Designing Against a Tryptophan-Tipped Strand: A Minibinder Walkthrough

At the very end of this target's chain sits a tryptophan, a broad, flat, greasy side chain that closes the target's last strand and offers a binder something large to rest against. The target is an ADF-H domain-containing protein from Pentapetalae, a large group of flowering plants; the sequence here may be one domain of it. ADF-H domains are best known for binding actin.

Both the structures and the verdicts on binding below are computed from predicted models; nothing has been measured in a laboratory.

Target sequence: MDVADQSRTTFHELQRKKTHRYVVFKIDEAKKEVVVEKTGNPAGRYDDFLASLPDNDCRYAVYDFDFVTSENCQKSKIFFVVW

Starting binder sequence: GVNIVVLPNHIAIGFDADEEDEEEAEEAEREFRRQAPRVAEEARREGNPLARGPGFLERLTAAYRRARRMLRLLRAR

Predicted starting complex, target first:
Amino acid sequence: MDVADQSRTTFHELQRKKTHRYVVFKIDEAKKEVVVEKTGNPAGRYDDFLASLPDNDCRYAVYDFDFVTSENCQKSKIFFVVW
Amino acid sequence: GVNIVVLPNHIAIGFDADEEDEEEAEEAEREFRRQAPRVAEEARREGNPLARGPGFLERLTAAYRRARRMLRLLRAR
């Protein structure tokens, strides 16, 4: 299984530029590679991310979870999700 | 950490995509190995359709390992 160039580029955009709240990946069965299916805008919430995932199909995804620590520091944690 | 959620129609596994070194990756693997059997047993007890087939724990483990490889490929330049 390989990863398409767009998938890698989009992941780095989320990680470094924060241009997406989440990225949903799917498998291109013909090429046996992971490709980007869709992205979520930075204003998106976790509920929007969950709603974007299919009920009866598999996906990989990354989600940028923003939170504030007990010390009032803004933090970001990026999760990789297997659906 | 590692989070494993079993739903009626699929399994969700979440883990930190910001891991920087081998030690953090090994700790995540240990956490998965701790959680997975318990999650699999609970799903079986609750009658979850995904957990009824033979080899559910093995399928869960394979999915996790595949996901780790995928993340490594995504992070590579």

The tryptophan is Trp83. The strand leading to it runs through Lys77, Ile78, Phe79, Phe80, Val81 and Val82, and target helix residues such as Phe11 lie nearby. The binder, a 77-residue minibinder, lays its second strand along this edge, pairing backbone to backbone: binder Ile13 with Val82, Phe15 with Phe80, Ala17 with Ile78. Its second helix adds greasy side chains, including Leu74 against target Val3, Phe11 and Phe25. Each candidate below changes the parent sequence, meaning the best design so far.

1. Q: Binder Asn3, on the first strand, has no steady contact with the target. If you tried Asn3Gln in the binder, what outcome for binding would you anticipate?
A: Essentially no change is predicted, and the parent sequence stays. Gln3 finds no steady target contact either, though Ile13 loses its touch on Val82. Both side chains are polar and uncharged, which probably explains the small effect.

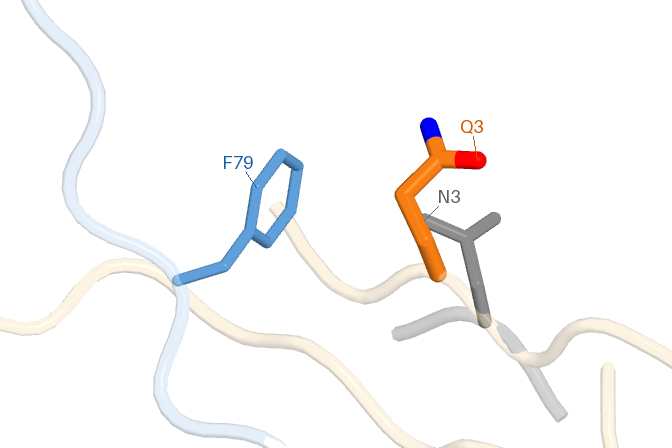
Asn3Gln in close-up, with the old side chain in gray, the new one in orange and target Phe79 in blue. Only one of the repeated predictions is pictured each time, with dashes for its possible hydrogen bonds; the description keeps to bonds found in a majority of the models.

2. Q: Binder Gly14, on the second strand, grazes Phe80 and Val81; Ala17, in the loop after it, pairs with Ile78 and touches Phe79; Arg75, on the second helix, lies against Phe11. If Gly14Trp + Ala17Ile + Arg75Ile were the only difference from the parent sequence, would binding remain the same?
A: Yes, predicted binding remains about the same, so none of the three is kept. Trp14 reaches Tyr46, Phe49, Tyr63, Phe79 and Val81, and Ile17 adds Phe11 and Phe80. However, Leu71 loses Phe11, and Leu74 loses Val3 and Phe80. The new greasy contacts may simply be offset by those losses.

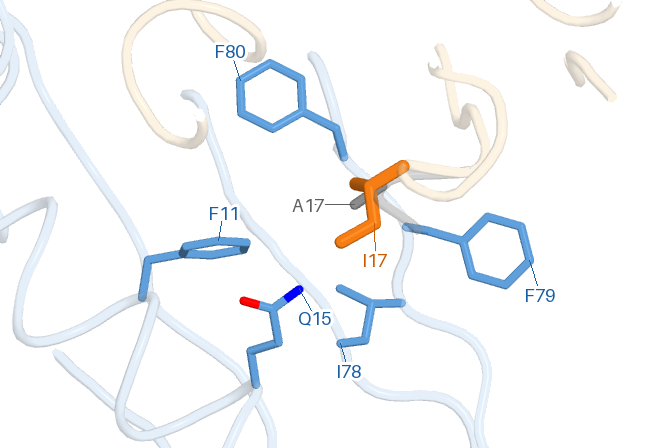
The Ala17Ile substitution beside target Phe11, Gln15, Ile78, Phe79 and Phe80.

3. Q: Binder Asp16, on the second strand, forms a salt bridge with Lys77. Is the Asp16Pro variant predicted to strengthen or weaken binding to the target?
A: Neither; predicted binding stays about the same, and Asp16 remains. Pro16 still rests against Lys77 but has no charge to offer it. Neighboring Asp18 now forms a salt bridge with that lysine, which may compensate.

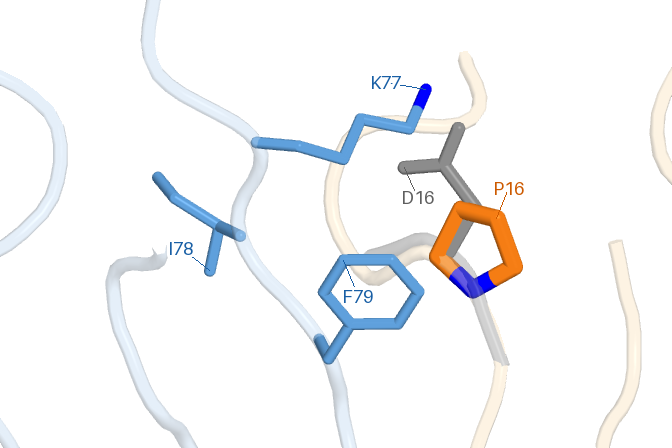
The Asp16Pro substitution near target Lys77, Ile78 and Phe79.

4. Q: Binder Leu7, in a loop, touches Trp83; Phe15 pairs with Phe80 and lies against it; Leu73, on the second helix, touches Val3 while its backbone hydrogen-bonds to Arg8. Assuming the Leu7Ile + Phe15Tyr + Leu73Ser variant were built, would it beat the parent sequence at binding the target?
A: Probably not; it is predicted to fall short, and the parent sequence stands. All three positions keep their listed contacts, while Ile13 loses Val82 and Met70 loses Met1. Tyrosine and serine each bring a polar hydroxyl to a greasy setting, a possible cost, but the three effects cannot be separated.

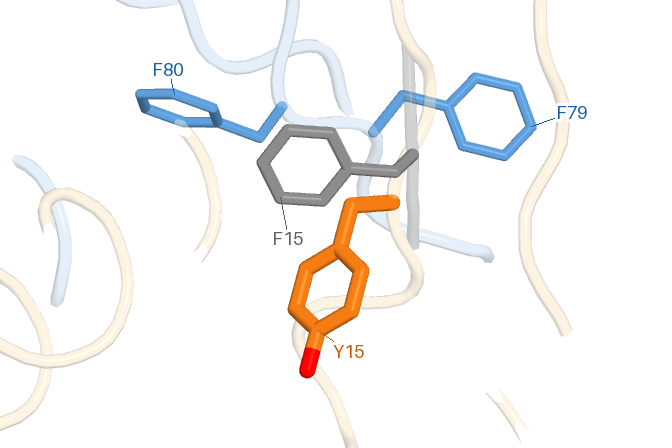
The Phe15Tyr substitution beside target Phe79 and Phe80.

5. Q: Binder Asp16 holds its salt bridge with Lys77, Leu71 lies against Phe11, and Leu74 touches Val3, Ser7, Phe11, Phe25 and Phe80. Is Asp16Thr + Leu71Phe + Leu74Met harmful or helpful?
A: Neither, apparently: the prediction is roughly level, and the parent sequence is unchanged. Thr16 gives up the salt bridge and touches Phe79, Phe71 adds Phe80, and Met74 loses Ser7 and Phe80. Ile13 also loses Val82. Swapping one greasy side chain for another on the helix may cost little, but the candidate does not isolate that.

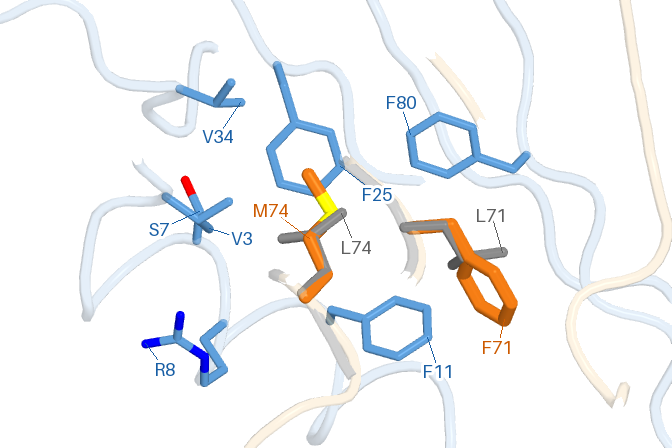
Leu74Met and Leu71Phe among target Val3, Ser7, Arg8, Phe11, Phe25, Val34 and Phe80.

6. Q: Binder Leu7 touches Trp83, Phe15 pairs with and covers Phe80, and Arg66, on the second helix, only grazes Tyr60. If you tried Leu7Gln + Phe15Met + Arg66Glu in the binder, what outcome for binding would you anticipate?
A: Essentially no change, according to the prediction, so the parent sequence carries on. Gln7 has no steady target contact, Met15 keeps Phe80 but loses the backbone pairing, and Glu66 still grazes Tyr60. His10 loses its hydrogen bond to Trp83, while Ala17 gains Phe11. Those contacts alone do not explain why the result is level.

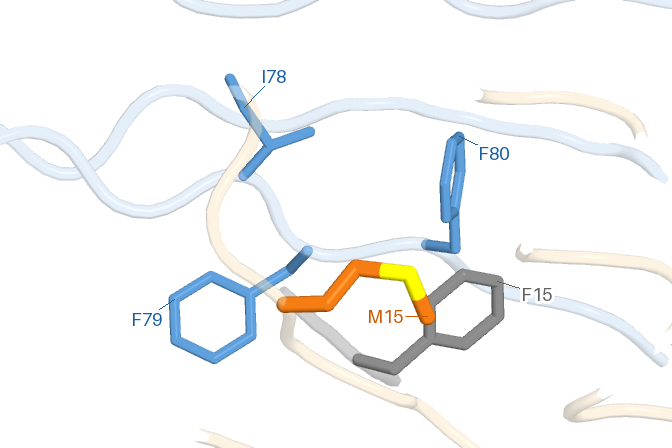
The Phe15Met substitution near target Ile78, Phe79 and Phe80.

7. Q: Binder Leu73 touches Val3, and its backbone hydrogen-bonds to Arg8. If Leu73Met were the only difference from the parent sequence, would binding remain the same?
A: Yes, it is predicted to remain about the same, and Leu73 is retained. Met73 keeps both interactions and adds Asp2, while Met70 loses Met1. Methionine is also greasy and similar in size, which fits the even result.

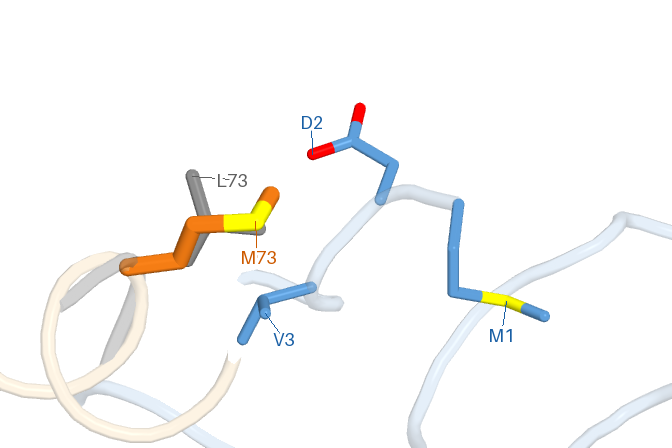
The Leu73Met substitution beside target Met1, Asp2 and Val3.

8. Q: Binder Asp18, in the loop after the second strand, touches Ile78. Is the Asp18Asn variant predicted to strengthen or weaken binding to the target?
A: Neither; the predicted strength hardly moves, and Asp18 stays. Asn18 exchanges the Ile78 contact for a hydrogen bond to Gln15, and Ala17 gains Phe11. Removing the negative charge seems to matter little here, perhaps because Asp18 had no charged partner in the parent sequence.

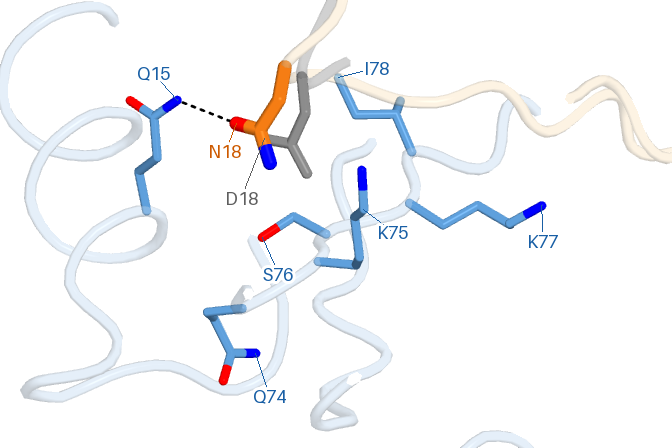
The Asp18Asn substitution near target Gln15, Gln74, Lys75, Ser76, Lys77 and Ile78.

9. Q: Binder Asn3 and Leu57, the latter on the second helix, have no steady target contact, and Arg66 only grazes Tyr60. Assuming the Asn3Gln + Leu57Arg + Arg66Thr variant were built, would it beat the parent sequence at binding the target?
A: Most likely, yes, and by a large predicted margin. All three substitutions are carried forward. The binder shifts: Ile13 now pairs with Phe80 instead of Val82, and Phe15 with Ile78 instead of Phe80. Gln3 touches Phe79, Thr66 rests on Tyr60 and Phe80, Asn9 reaches Trp83, His10 hydrogen-bonds to Tyr46, and the Gly1 backbone bonds to Lys77. Arg57 still touches nothing on the target. The new alignment probably drives the gain. Asn3Gln alone made no difference earlier, but the other two substitutions were never separated.

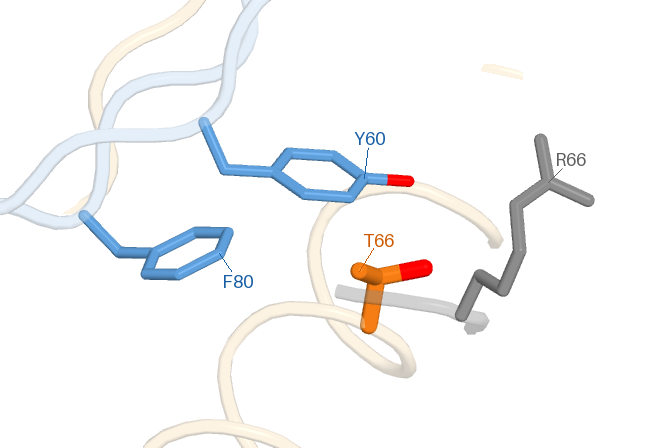
The Arg66Thr substitution beside target Tyr60 and Phe80.

10. Q: In the new parent sequence, binder Asn9, in a loop, touches Trp83, Asp16 keeps its salt bridge with Lys77, and Arg75 lies against Phe11. Is Asn9Asp + Asp16Trp + Arg75Met harmful or helpful?
A: Harmful, apparently, with a large predicted loss; the parent sequence stays. Trp16 covers Phe65, Lys77, Ile78 and Phe79, but the salt bridge is gone and Asp9 barely grazes Asp55 and Asn56. The binder also slides back, with Ile13 pairing with Val82 again, and His10 loses Tyr46 and Leu50. Losing the newer alignment is a likely reason, whichever substitution causes it.

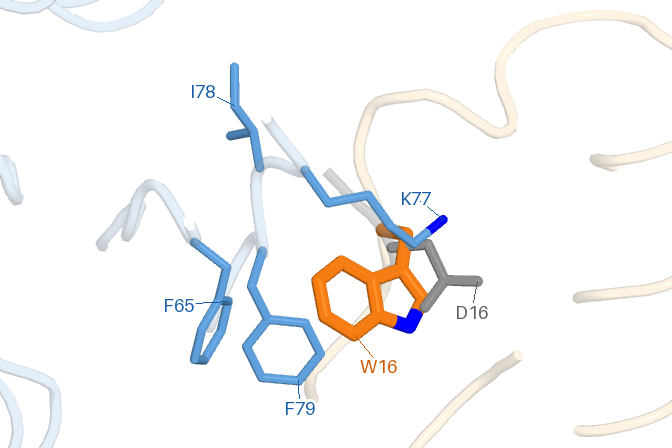
The Asp16Trp substitution, with the old binder laid onto the new pose, near target Phe65, Lys77, Ile78 and Phe79.

11. Q: Binder Phe15, on the second strand, now pairs with Ile78 through its backbone. If you tried Phe15Asn in the binder, what outcome for binding would you anticipate?
A: A decline, and a large one by prediction, so Phe15 remains. The model no longer settles on a trustworthy arrangement, leaving no new contacts to compare. Asparagine is smaller and polar where phenylalanine is large and greasy, which may unsettle this strand.

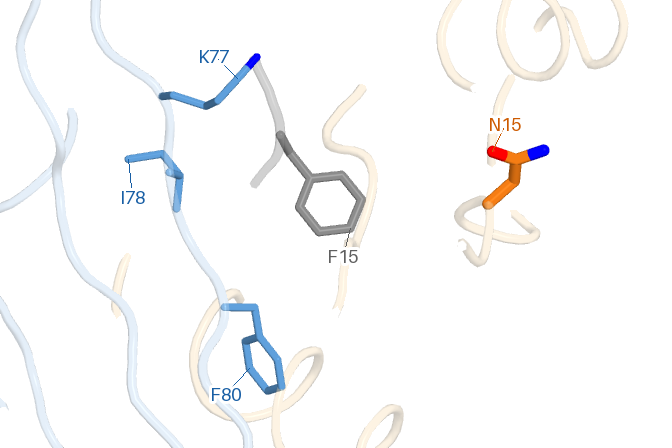
The Phe15Asn variant laid onto the earlier design's pose, near target Lys77, Ile78 and Phe80.

12. Q: Binder Asn9 touches Trp83, Ala12, on the second strand, grazes Tyr46, Phe79, Phe80 and Val81, and Phe15 pairs with Ile78. If Asn9Glu + Ala12Gly + Phe15Leu were the only difference from the parent sequence, would binding remain the same?
A: No, it is predicted to decrease sharply, and none of the three is adopted. Again the model gives no dependable placement, so contacts cannot assign blame. Glycine's extra flexibility within a strand is one possible contributor among three.

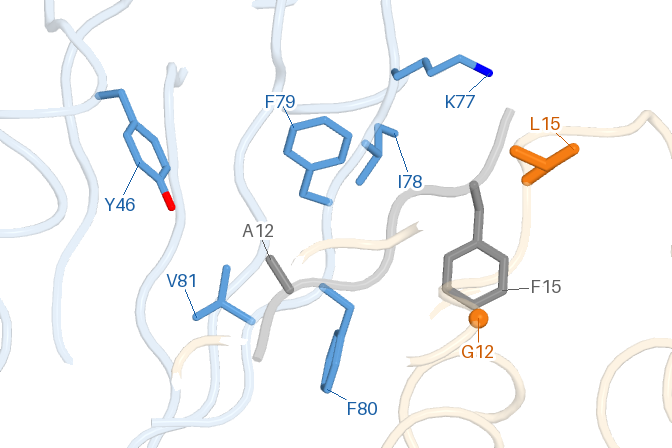
Phe15Leu and Ala12Gly near target Tyr46, Lys77, Ile78, Phe79, Phe80 and Val81.

13. Q: Binder Ile13, in the middle of the second strand, pairs with Phe80. Is the Ile13Leu variant predicted to strengthen or weaken binding to the target?
A: Predicted to weaken it, by a wide margin; Ile13 is kept. Leu13 pairs with Val82 and touches it, as the binder returns to its original alignment. Gly1 loses Lys77, Gln3 loses Phe79 and Asn9 loses Trp83, while Leu7 and His10 regain Trp83. The two side chains are equally greasy, so the shift, rather than polarity, is the likelier cause.

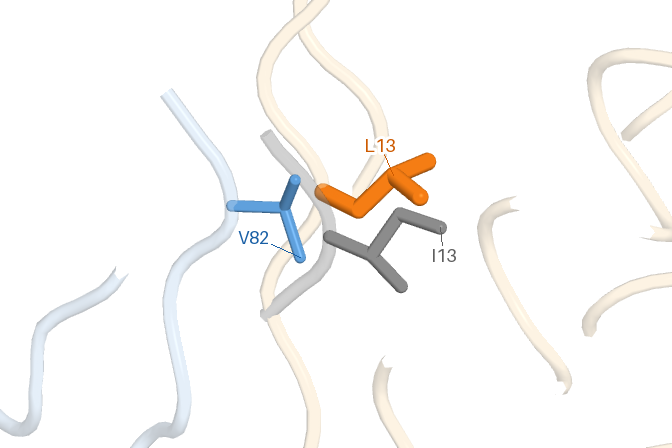
The Ile13Leu substitution, with the old binder laid onto the new pose, beside target Val82.

14. Q: Binder Ile13 pairs with Phe80, Leu74 touches Val3, Ser7, Phe11 and Phe25, and the backbone of Ala76, near the end of the chain, hydrogen-bonds to Arg8. Assuming the Ile13Ala + Leu74Val + Ala76Ile variant were built, would it beat the parent sequence at binding the target?
A: Probably not; it is expected to fall far short, so the parent sequence holds. Ala13 and Ile76 keep their backbone bonds, but Val74 touches only Phe11. Thr66 also loses Phe80, and Met70 loses Val3. Two smaller greasy side chains plausibly leave less contact, although the candidate tests all three substitutions at once.

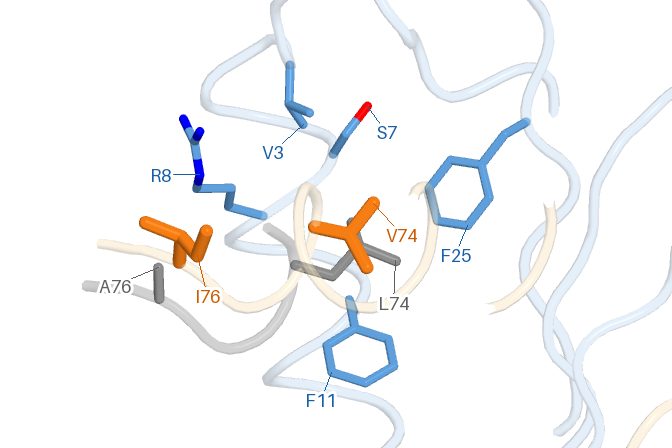
Leu74Val and Ala76Ile near target Val3, Ser7, Arg8, Phe11 and Phe25.

15. Q: Binder His10, in the loop before the second strand, hydrogen-bonds to Tyr46 and rests against Leu50, Val81 and Trp83. Is His10Trp harmful or helpful?
A: Harmful, apparently: a plain decline is predicted, and His10 stays. Trp10 keeps the three greasy neighbors and touches Tyr46, but the hydrogen bond disappears. Met70 also loses Val3. The lost polar interaction may outweigh the added aromatic surface.

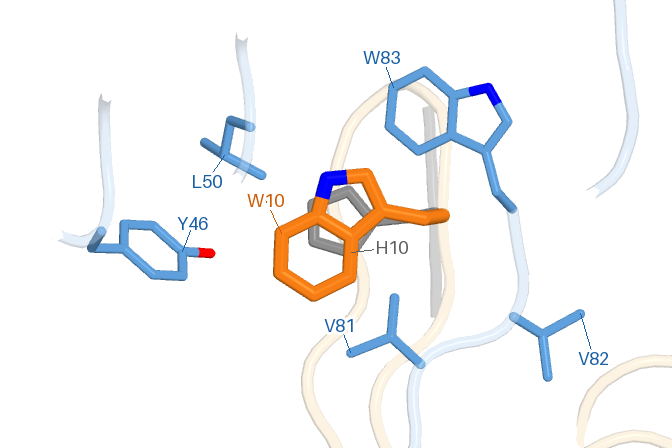
The His10Trp substitution among target Tyr46, Leu50, Val81, Val82 and Trp83.

16. Q: Binder Val5, on the first strand, grazes Phe79; Ala17 pairs with Ser76, touches Ser76 and Ile78, and bonds to Gln15 through its backbone; the Ala76 backbone bonds to Arg8. If you tried Val5Thr + Ala17His + Ala76Tyr in the binder, what outcome for binding would you anticipate?
A: A decline, plain rather than drastic in the prediction, so the parent sequence is kept. His17 still pairs with Ser76 and bonds to Gln15, but no longer rests on Ser76 or Ile78. Thr5 has no steady contact, and Gly1 loses Lys77. The bulkier histidine may fit less well than alanine, though its share is unknown.

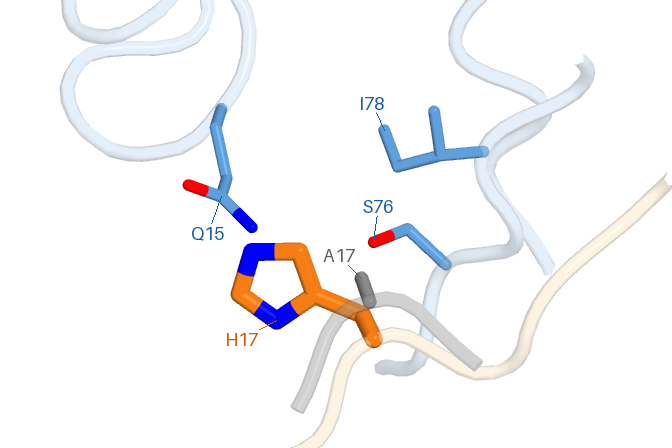
The Ala17His substitution beside target Gln15, Ser76 and Ile78.

17. Q: Binder Ala67, on the second helix, rests against Phe80. If Ala67Asp were the only difference from the parent sequence, would binding remain the same?
A: No, it is predicted to decrease greatly, and Ala67 is retained. Asp67 sits against Val82 as the binder slips back to its first alignment, with Ile13 on Val82 and Phe15 on Phe80. The contacts of Gly1, Gln3 and Asn9 are lost again. A negative charge suits this greasy patch poorly, a likely reason for the change.

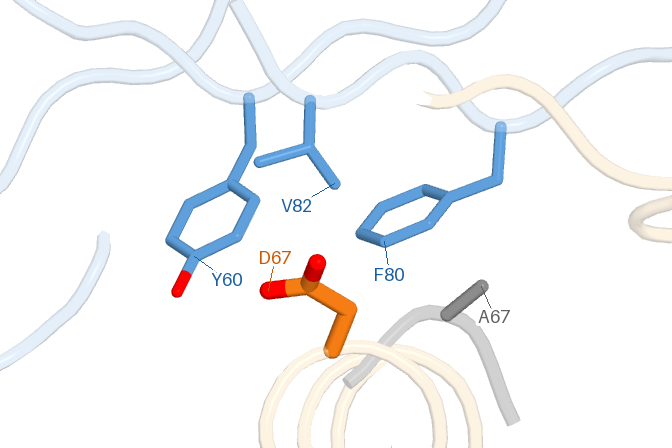
The Ala67Asp substitution near target Tyr60, Phe80 and Val82.

18. Q: Binder Thr66, on the second helix, touches Tyr60 and Phe80. Is the Thr66Phe variant predicted to strengthen or weaken binding to the target?
A: Predicted to weaken it, clearly but not drastically; Thr66 stays. Phe66 touches the same two residues, and the only listed loss is Met70 against Val3. The contacts don't explain the decline, though phenylalanine's greater bulk may be harder to accommodate.

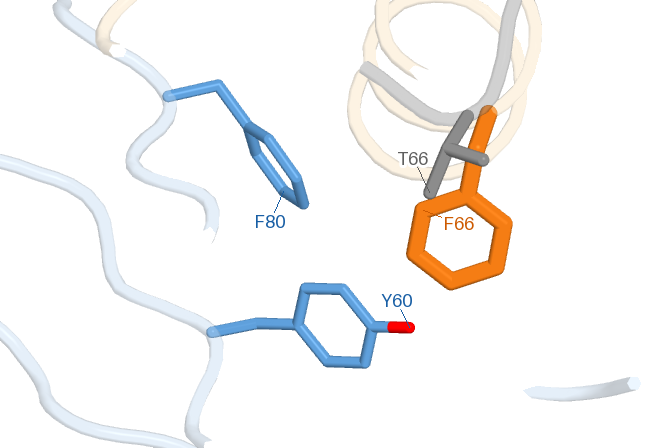
The Thr66Phe substitution beside target Tyr60 and Phe80.

19. Q: Binder Leu7, in the loop after the first strand, has had no steady target contact since the binder shifted. Assuming the Leu7Gly variant were built, would it beat the parent sequence at binding the target?
A: Most likely, yes; a plain improvement is predicted, and Gly7 is carried forward. Gly7 touches nothing on the target either. Ala12 gains Val81, while Met70 loses Val3. Leucine had no target contact to lose, but that explains only why the substitution is tolerated, not why it helps.

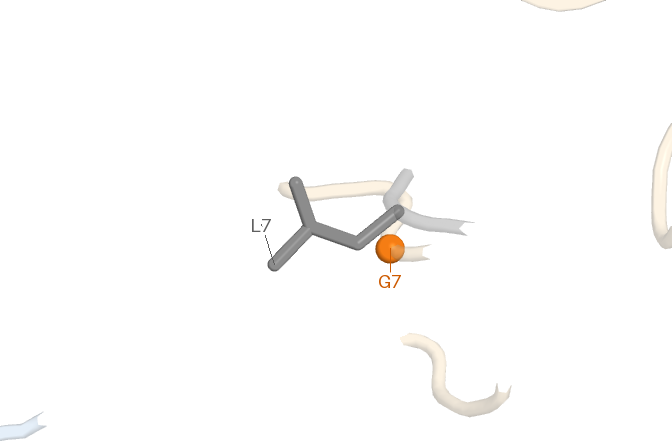
The Leu7Gly substitution, with no target residue close enough to be drawn.

The best design overall is this last one, predicted to bind far better than the starting binder. It carries Asn3Gln, Leu7Gly, Leu57Arg and Arg66Thr.

Final binder sequence: GVQIVVGPNHIAIGFDADEEDEEEAEEAEREFRRQAPRVAEEARREGNPLARGPGFRERLTAAYRTARRMLRLLRAR

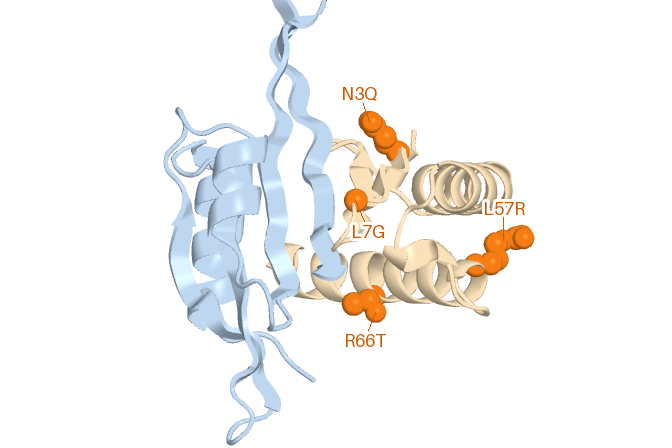
The whole final complex, with the target in pale blue, the binder in pale orange, and the side chains that differ from the start as orange spheres.

What does this target want from a binder? Above all, the predictions favor a strand in the right alignment: binder Ile11, Ile13, Phe15 and Ala17 paired with target Val82, Phe80, Ile78 and Ser76. Isoleucine suits position 13, where even leucine fares far worse. Phenylalanine is the safest choice at 15: asparagine alone is heavily penalized, while the other replacements came only in combinations.

Around that strand, histidine at 10 is favored over tryptophan, keeping a hydrogen bond to Tyr46 beside Trp83. On the helix, position 67 wants something small and uncharged against Phe80, and threonine at 66 is preferred to phenylalanine. Greasy side chains at 70, 71, 73 and 74 suit Val3, Phe11, Phe25 and Val34; leucine and methionine look interchangeable at 73. Asp16 offers Lys77 an opposite charge, but its replacements by proline alone, or threonine in a combination, drew level in the original alignment, so its value remains uncertain. Glycine is favored at 7, for reasons the contacts do not show.

Avoid a negative charge at position 67, and be wary of anything that slides the strand back: all three candidates that did so were predicted to be far worse. Extra aromatic bulk is no shortcut either, since it brought no predicted gain wherever it was tried.